Reshaping a minibinder against MepB

Our target is a MepB protein from Sphingobacterium, or possibly one domain of it.

The target sequence: MAHRKYERESQEYDAQNFDLDHLKIKYRKAKITPKKIGQFVTLWYRDAAGITTPYAGSNPIDFYIIATRKDNDVGLFIFPRSILLKHGILRGECKAGKRGFRVYPNWDIAENKQAKETQLWQKLYFIEILAGEEVDLKKAKQLLTL

The site combines strands bearing Phe18, Leu20, Tyr27, Ile65 and Leu76, a loop from Ile129 to Val135, and a helix carrying Leu137, Lys141 and Leu144. Against it we place a helical minibinder of 77 residues.

The starting design: MERAVGMLLIFAFQELAGQATGSLADLERIEAVYRAFLAYERDYPAALRSLSPELRREYADSARAAREYVERERRRR

Here is the predicted structure of the unmutated complex.
């Protein structure tokens, strides 16, 4: 059954975990940081030694949902585990993973080549909530399909 | 996965409502999410019924709050 639980050490990003029968979903709010385009997301846990550690691709988390907001613009990224592993955000056999990463909602204007390339692949996983338009439930359903 | 879409709508409403200031932009985006609640109920009623009692309650509360927000703010304009 679906349950909401707040993570003890990630409350500043409104971190939540959800368990819908077949899907494990981790939820985060991104934050705007000074002087940088895009928004920052922390994605780590503290291991037994107290060290902040990236999540592993082998962790049983199917989707990572990242909420973004800037002024009146709002949207949600729905990232499957596989794409975050592919891009080195989750730790894997040959990838160290990252304790945080930057997301680029449609409204942010990425300026350098790396940020533009990141925004391009991230856009595929983004649901924007636009005034006067219906939320794209078909895309949301497609993204949440394993 | 259709149940997960229902949960996504709850997330979307929470993000909008949690920082709403009564602006026209807030109204229009909360209205978009309210319309999405209606579309979800129309198109995925079995998924809605299959949510846990807790999540169904949260869904119903969010949908009602979205409707009330839209009705109130449209009346004031």
């Amino acid at each position: 059954m679906a349950h909401r639980k707040y993570e003890r050490e990630s409350q500043e990003y409104d971190a939540q975990n959800f368990d819908l029968d077949h899907l494990k979903i981790k939820y985060r709010k991104a934050k705007i940081t000074p002087k940088k385009i895009g928004q920052f997301v922390t994605l780590w846990y503290r291991d037994a030694a107290g060290i902040t550690t990236p999540y592993a691709g082998s962790n049983p988390i199917d989707f990572y949902i990242i909420a973004t907001r800037k002024d009146n613009d709002v949207g949600l990224f729905i990232f499957p585990r596989s794409i975050l592993l592919k891009h080195g955000i989750l730790r894997g056999e040959c990838k160290a993973g990252k304790r945080g990463f930057r997301v680029y909602p449609n409204w942010d204007i990425a300026e350098n080549k790396q940020a533009k390339e990141t925004q391009l692949w991230q856009k595929l996983y983004f649901i924007e909530i636009l005034a006067g338009e219906e939320v794209d439930l078909k895309k949301a359903k497609q993204l949440l399909t394993l | 996965m259709e149940r997960a879409v229902g949960m996504l709508l709850i997330f979307a409403f929470q993000e909008l409502a949690g920082q709403a200031t009564g602006s026209l932009a807030d109204l229009e985006r909360i209205e978009a999410v309210y319309r999405a609640f209606l579309a979800y109920e129309r198109d995925y009623p079995a998924a809605l019924r299959s949510l846990s009692p807790e999540l169904r309650r949260e869904y119903a509360d969010s949908a009602r709050a979205a409707r009330e927000y839209v009705e109130r703010e449209r009346r004031r304009r």

Every structure and binding effect here is a prediction, obtained by evaluating modelled interfaces, and none is a measurement. As we go, binder residues are spelled out in full, while three-letter names always belong to the target.

We begin with leucine 8 to isoleucine and alanine 36 to valine. The leucine, in the binder's first helix, rests on Ile65, Leu76 and Ile78, and the alanine, in its second, meets Val135. Together these replacements are predicted to be very detrimental to binding. No reliable pose emerges. Both add branching close to the backbone, which may crowd a snug fit, but either could be responsible.

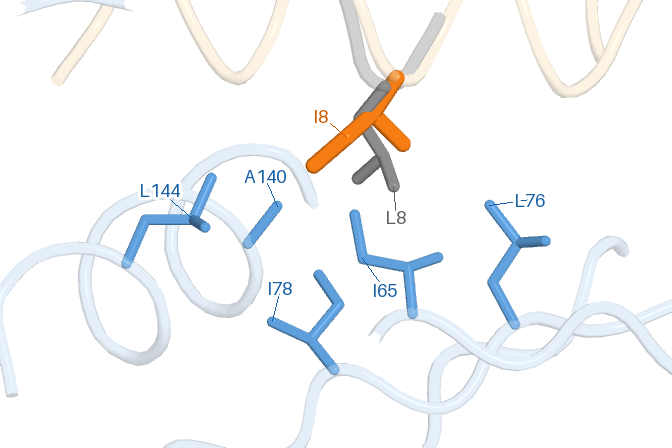
Leucine 8 to isoleucine near Ile65, Leu76 and Ile78, with the old side chain gray, the new one orange and target residues blue. Throughout, dashed lines are the polar contacts of just the one model drawn; a bond that most other predictions lack is treated as absent in the text.

Back on the starting design, we try alanine 32 to valine. This second-helix alanine only grazes the loop around Ile129. The mutant is predicted to outbind the best design so far. Valine settles against Ile129 and Ala131, probably filling nonpolar space that a methyl group leaves empty. We carry it forward.

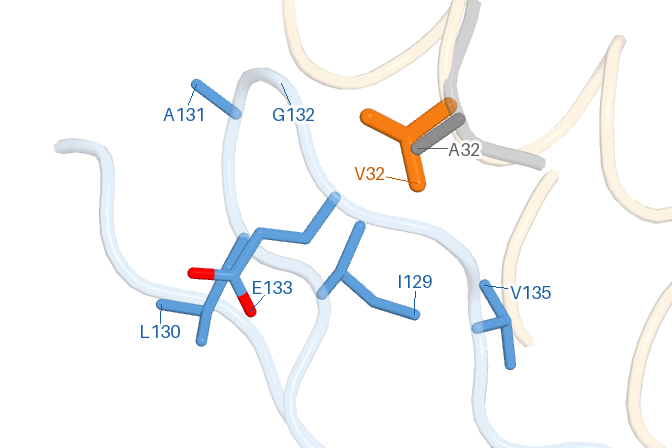
Alanine 32 to valine beside Ile129, Leu130 and Ala131.

Next is arginine 29 to isoleucine, one turn away. The arginine forms a salt bridge with Asp73, hydrogen bonds to the backbone of Asn72 and Ile129, and lies against Ile129 and Ala131. With this replacement, the binder is expected to hold the target less strongly. Isoleucine touches Val74 and Ile129, which apparently does not repay the lost polar bonds in this setting. We keep the arginine.

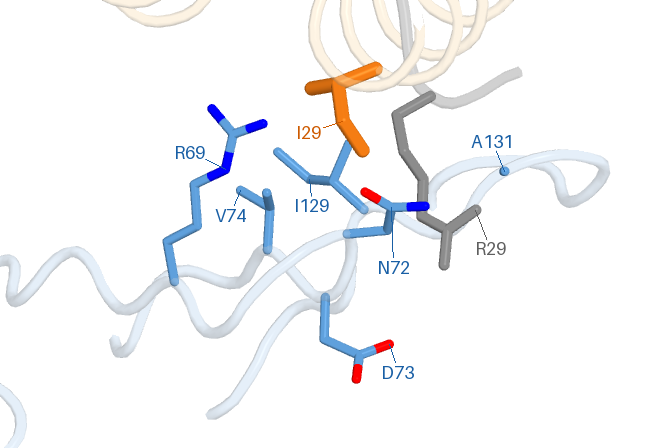
Arginine 29 to isoleucine among Asn72, Asp73, Val74 and Ile129.

Now take methionine 1 to leucine with glutamate 15 to tyrosine. The methionine lies on Leu144 and Thr145. The first-helix glutamate pairs with Lys29, touches Ala67, and hydrogen bonds to Tyr27 and, through backbone, Arg69. Against the best design so far, the prediction is roughly a tie. The pose shifts, with leucine also reaching Lys141 and tyrosine keeping only Ala67. New packing on Leu20 may offset the lost bonds. Neither replacement is kept.

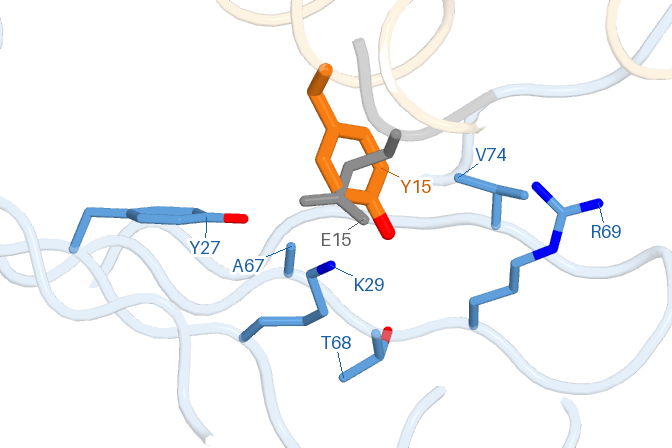
Glutamate 15 to tyrosine near Tyr27, Lys29, Ala67 and Arg69.

Along the target's helix, we try leucine 9 to alanine and tyrosine 44 to tryptophan. The leucine contacts Leu137, and the tyrosine, in a binder loop, leans on Lys141. Modelled binding moves sharply downward. Tryptophan reaches both Leu137 and Lys141, while alanine has no stable partner. Lost leucine packing is a plausible cause, though the larger ring could also be at fault.

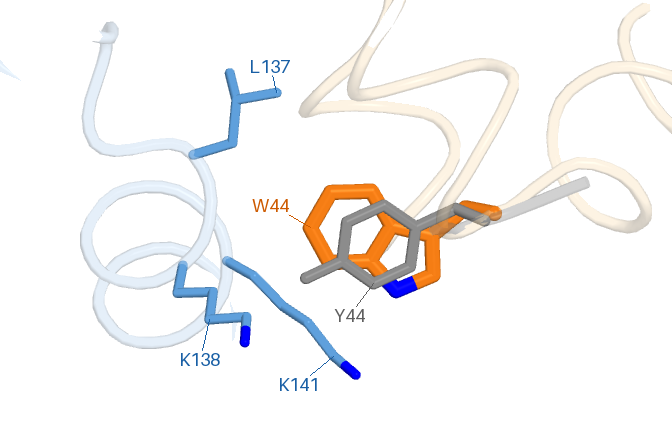
Tyrosine 44 to tryptophan beside Leu137, Lys138 and Lys141.

Nearby is tyrosine 40 to aspartate, at a second-helix position that just brushes Leu137. Predicted affinity goes down steeply, and the complex has no dependable pose. So light a contact hardly explains this. The ring may support the binder's own fold, or a charge may be unwelcome beside that leucine.

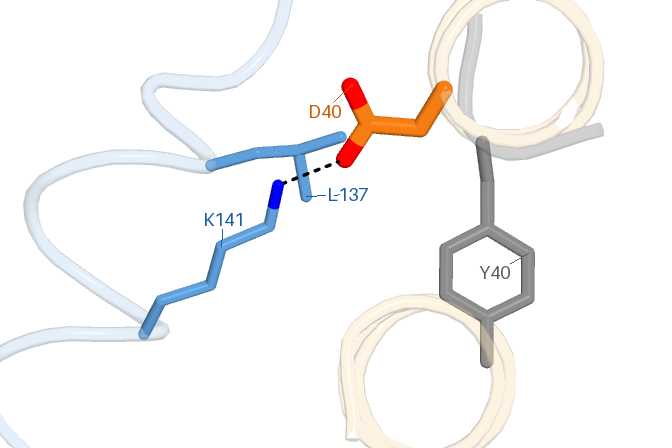
Tyrosine 40 to aspartate near Leu137 and Lys141.

Consider leucine 16 to isoleucine, where the first helix meets Val74. This replacement is predicted to be about neutral for binding. Isoleucine retains Val74 and adds Ile129 and a backbone hydrogen bond with Arg69. Either nonpolar shape seems to serve, and we stay with leucine.

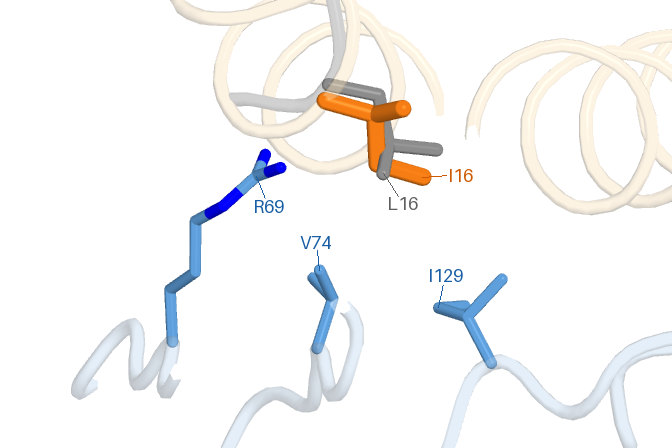
Leucine 16 to isoleucine near Arg69, Val74 and Ile129.

The next mutant combines glutamate 15 to aspartate with valine 33 to threonine. The glutamate engages Tyr27, Lys29, Ala67 and Arg69, while the valine sits on Ile129. The mutant is predicted to fall far short of the best design so far. Aspartate keeps only the Lys29 salt bridge, and threonine still touches Ile129. Since the tyrosine mutant gave up the same hydrogen bonds and tied, a hydroxyl against Ile129 is a reasonable suspect, but it is not tested alone.

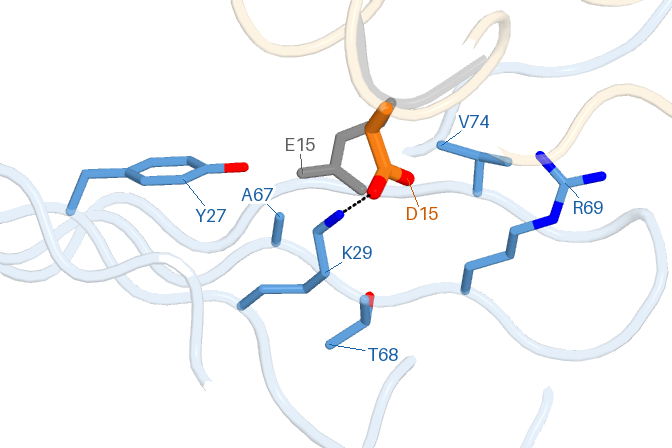
Glutamate 15 to aspartate near Tyr27, Lys29 and Arg69.

What about methionine 1 to arginine? Besides lying on Leu144 and Thr145, the methionine makes a backbone hydrogen bond with Asp21. So changed, the binder is expected to bind less strongly. Arginine keeps that packing, adds Leu23, and trades the Asp21 bond for one to the backbone of Leu144. These leucines probably prefer an uncharged neighbour, consistent with leucine being tolerated in the earlier pair.

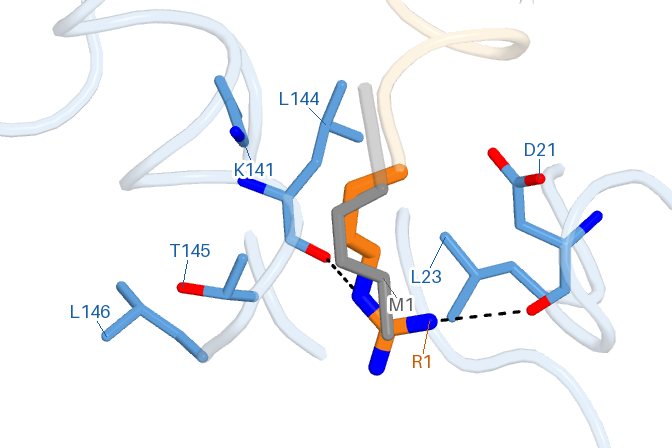
Methionine 1 to arginine among Asp21, Leu23, Leu144 and Thr145.

Here we pair alanine 36 to valine with alanine 39 to lysine. The former contacts Val135, and the latter is only just within reach of Leu137. The predicted advantage goes heavily to the best design so far, and no trustworthy pose is found. Both mutants containing valine 36 have lost their pose, suggesting little room against Val135, although each carries a second replacement.

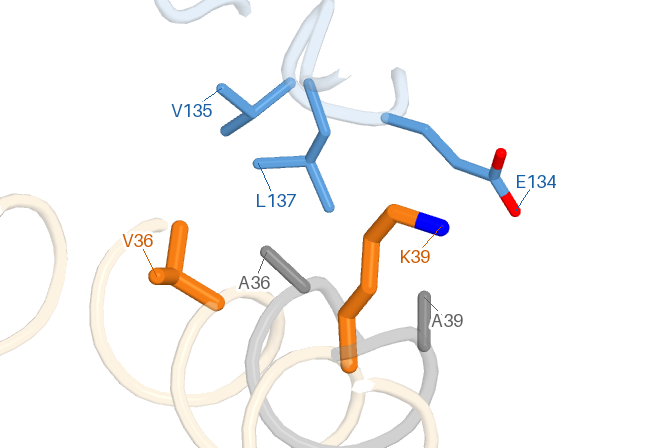
Alanine 36 to valine and alanine 39 to lysine beside Glu134, Val135 and Leu137.

We turn to aspartate 26 to methionine and leucine 55 to phenylalanine. The aspartate forms a salt bridge with Arg69, and the leucine, in the fourth helix, touches Leu20. Computed binding moves neither up nor down to any real extent. Methionine lies against Asn72, and phenylalanine against Ala2, Arg4 and Phe18. New packing may balance the missing salt bridge, and we keep neither replacement.

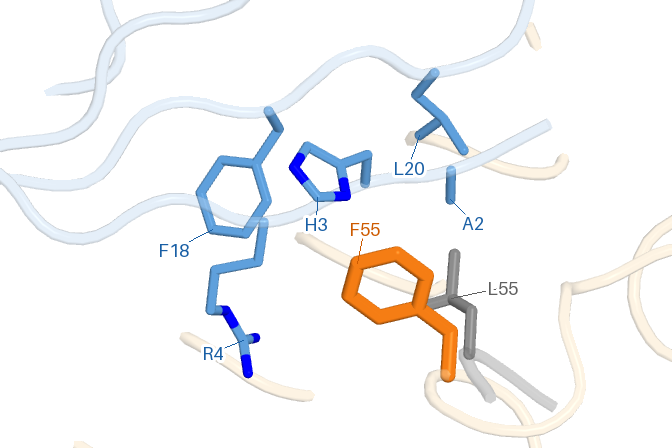
Leucine 55 to phenylalanine near Ala2, Arg4, Phe18 and Leu20.

Now arginine 29 to isoleucine returns, with leucine 51 to methionine. The arginine has its bonds to Asn72, Asp73 and Ile129, while the leucine, in a loop, has no lasting target contact. Predicted affinity goes up. Isoleucine touches Ala131, methionine finds no steady partner, and the binder's glutamate 58 gains a salt bridge with Arg4. Because isoleucine alone did worse, methionine seems to matter in this combination, perhaps by adjusting the binder's internal packing, but its contacts offer no explanation. Both replacements go forward.

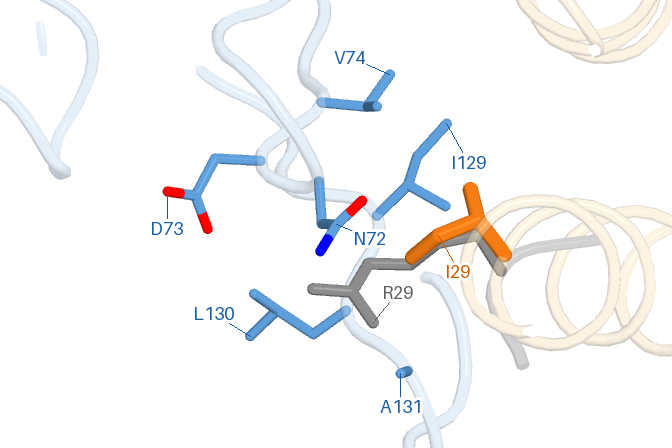
Arginine 29 to isoleucine near Asn72, Asp73, Ile129 and Ala131.

On that new background come phenylalanine 11 to tyrosine and isoleucine 29 to aspartate. The first-helix ring nestles among Phe18, Tyr27 and Ile65, and the isoleucine meets Ala131. The pair is predicted to harm binding greatly. Tyrosine holds only Phe18, and aspartate scarcely reaches the target. The hydroxyl may disturb a nonpolar patch, and the new negative charge near Asp73 may add to the damage.

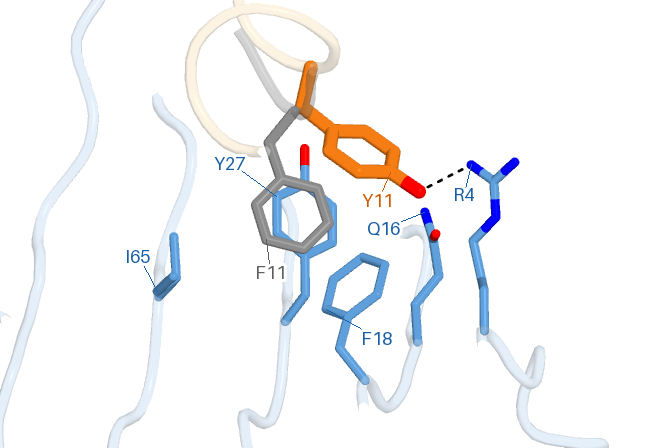
Phenylalanine 11 to tyrosine among Phe18, Tyr27 and Ile65.

Next come valine 32 to tryptophan and glutamate 54 to tyrosine. The valine sits on Ile129 and Ala131, and the fourth-helix glutamate hydrogen bonds to His3. In the prediction, this mutant badly underperforms the best design so far. Tryptophan spreads over Ile129, Leu130 and Val135, tyrosine has no firm contact, and the pose shifts, costing the first helix contacts with Phe18, Ile25 and Leu144. Tryptophan may overfill a space that suits valine, though the lost His3 bond could contribute.

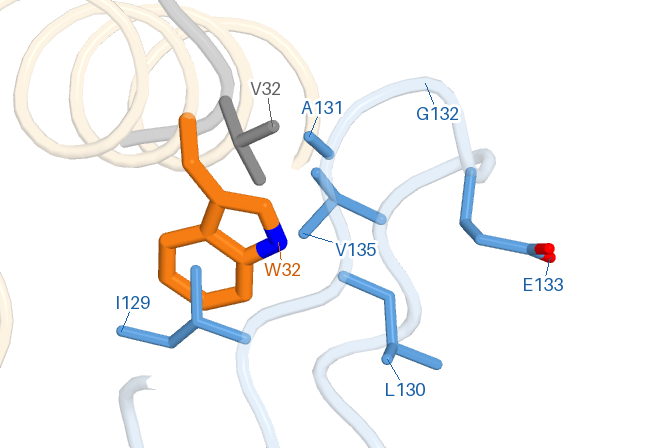
Valine 32 to tryptophan beside Ile129, Leu130, Ala131 and Val135.

Then we try arginine 3 to glycine. Early in the first helix, this arginine touches Leu20 and pairs with Asp21. Without it, the binder is expected to bind about as strongly. Glycine hardly reaches either residue, so this salt bridge probably contributes little, as is common where water competes. The arginine stays.

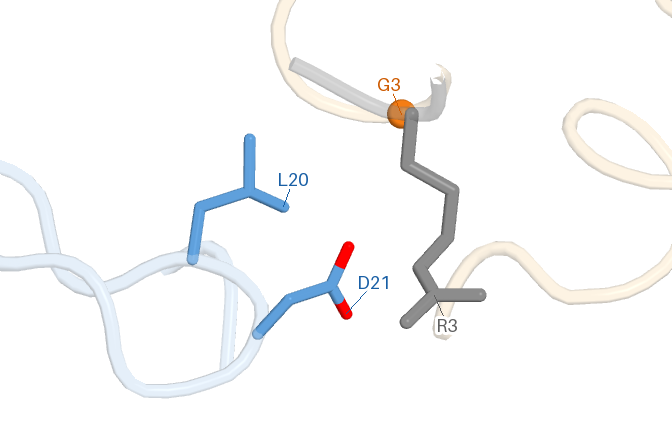
Arginine 3 to glycine near Leu20 and Asp21.

Another mutant has phenylalanine 11 to aspartate and valine 33 to tyrosine. The phenylalanine contacts Phe18, Tyr27 and Ile65, and the valine contacts Ile129. The predicted comparison strongly favors the best design so far. Aspartate pairs with Arg4 and keeps Phe18 but loses the others, while tyrosine remains on Ile129. A salt bridge seems a poor substitute for aromatic packing, although tyrosine's bulk may share the blame.

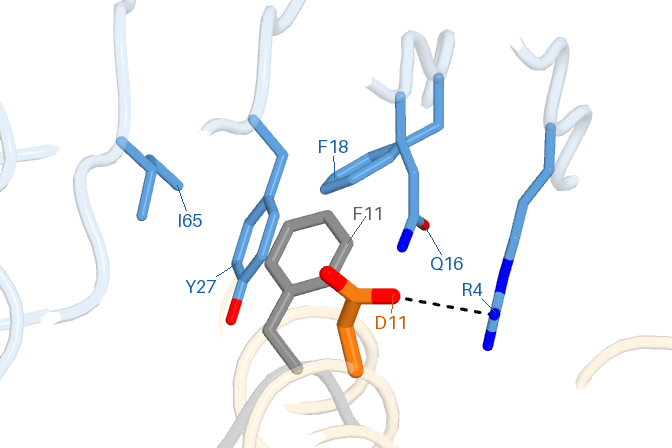
Phenylalanine 11 to aspartate near Arg4, Phe18, Tyr27 and Ile65.

Consider methionine 7 to glutamine, where the first helix lies on Phe18 and Ile25. In the model, binding moves upward. Glutamine rests on Leu20 and hydrogen bonds to the backbone of Asp21. The binder's alanine 4 and leucine 8 also gain Leu20, while giving up some other contacts. The amide probably anchors the helix to a backbone group that methionine cannot satisfy. We carry it forward.

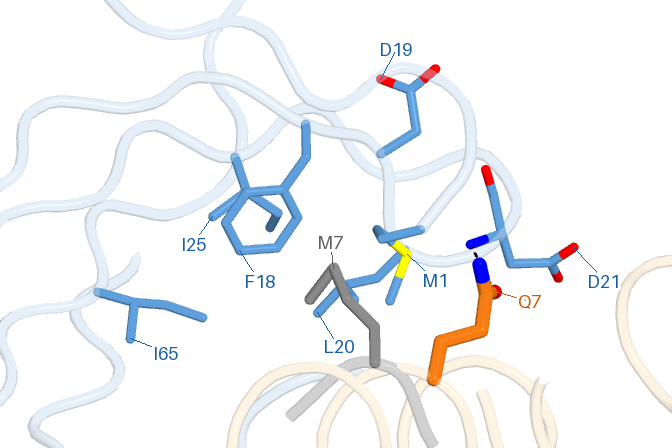
Methionine 7 to glutamine near Phe18, Leu20, Asp21 and Ile25.

Now take glutamate 28 to isoleucine, at a second-helix position that hydrogen bonds to Asn72. Predicted affinity stays much the same. Isoleucine picks up Ala131 just as valine 32 loses it, so the packing seems merely to change hands. We keep the glutamate.

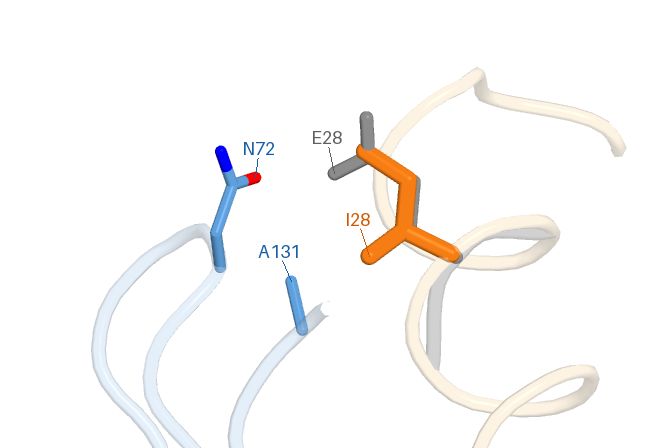
Glutamate 28 to isoleucine near Asn72 and Ala131.

The best design overall therefore carries methionine 7 to glutamine, arginine 29 to isoleucine, alanine 32 to valine and leucine 51 to methionine. It is predicted to bind far better than the start, with a confidently modelled interface.

The final design: MERAVGQLLIFAFQELAGQATGSLADLEIIEVVYRAFLAYERDYPAALRSMSPELRREYADSARAAREYVERERRRR

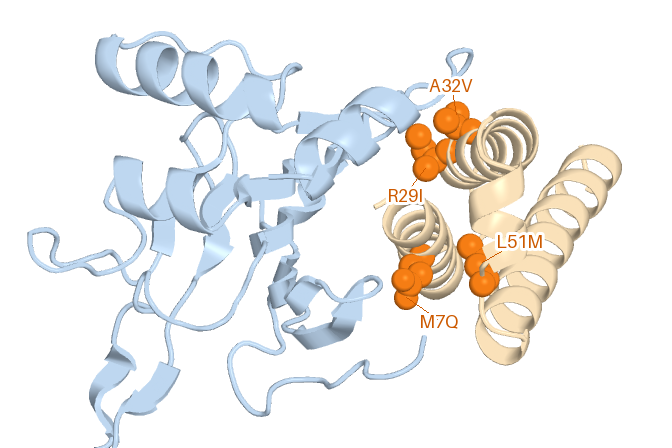
The whole final complex, with the target pale blue, the binder pale orange and side chains that differ from the start as orange spheres.

So what does this target want? The predictions favor a first helix with glutamine 7 bonded to the backbone of Asp21, leucine 8 on Leu20 and Leu76, leucine 9 on Leu137, and phenylalanine 11 against Phe18 and Tyr27, preceded by a nonpolar residue at position 1. In the second helix they favor modest nonpolar side chains facing the target's loop: valine at 32 and 33, and alanine at 36. Isoleucine 29 is favored in company with methionine 51, but not alone. Of these, the case for positions 8, 9, 11, 33 and 36 rests on paired replacements and is less certain.

The predictions argue against arginine at position 1 and aspartate at 40, and more tentatively against polar groups at 11 or extra bulk at 32, 33 and 36. Positions 3, 16 and 28 look more forgiving. Overall, they favor well-sized nonpolar packing and a well-placed backbone hydrogen bond over simply collecting salt bridges.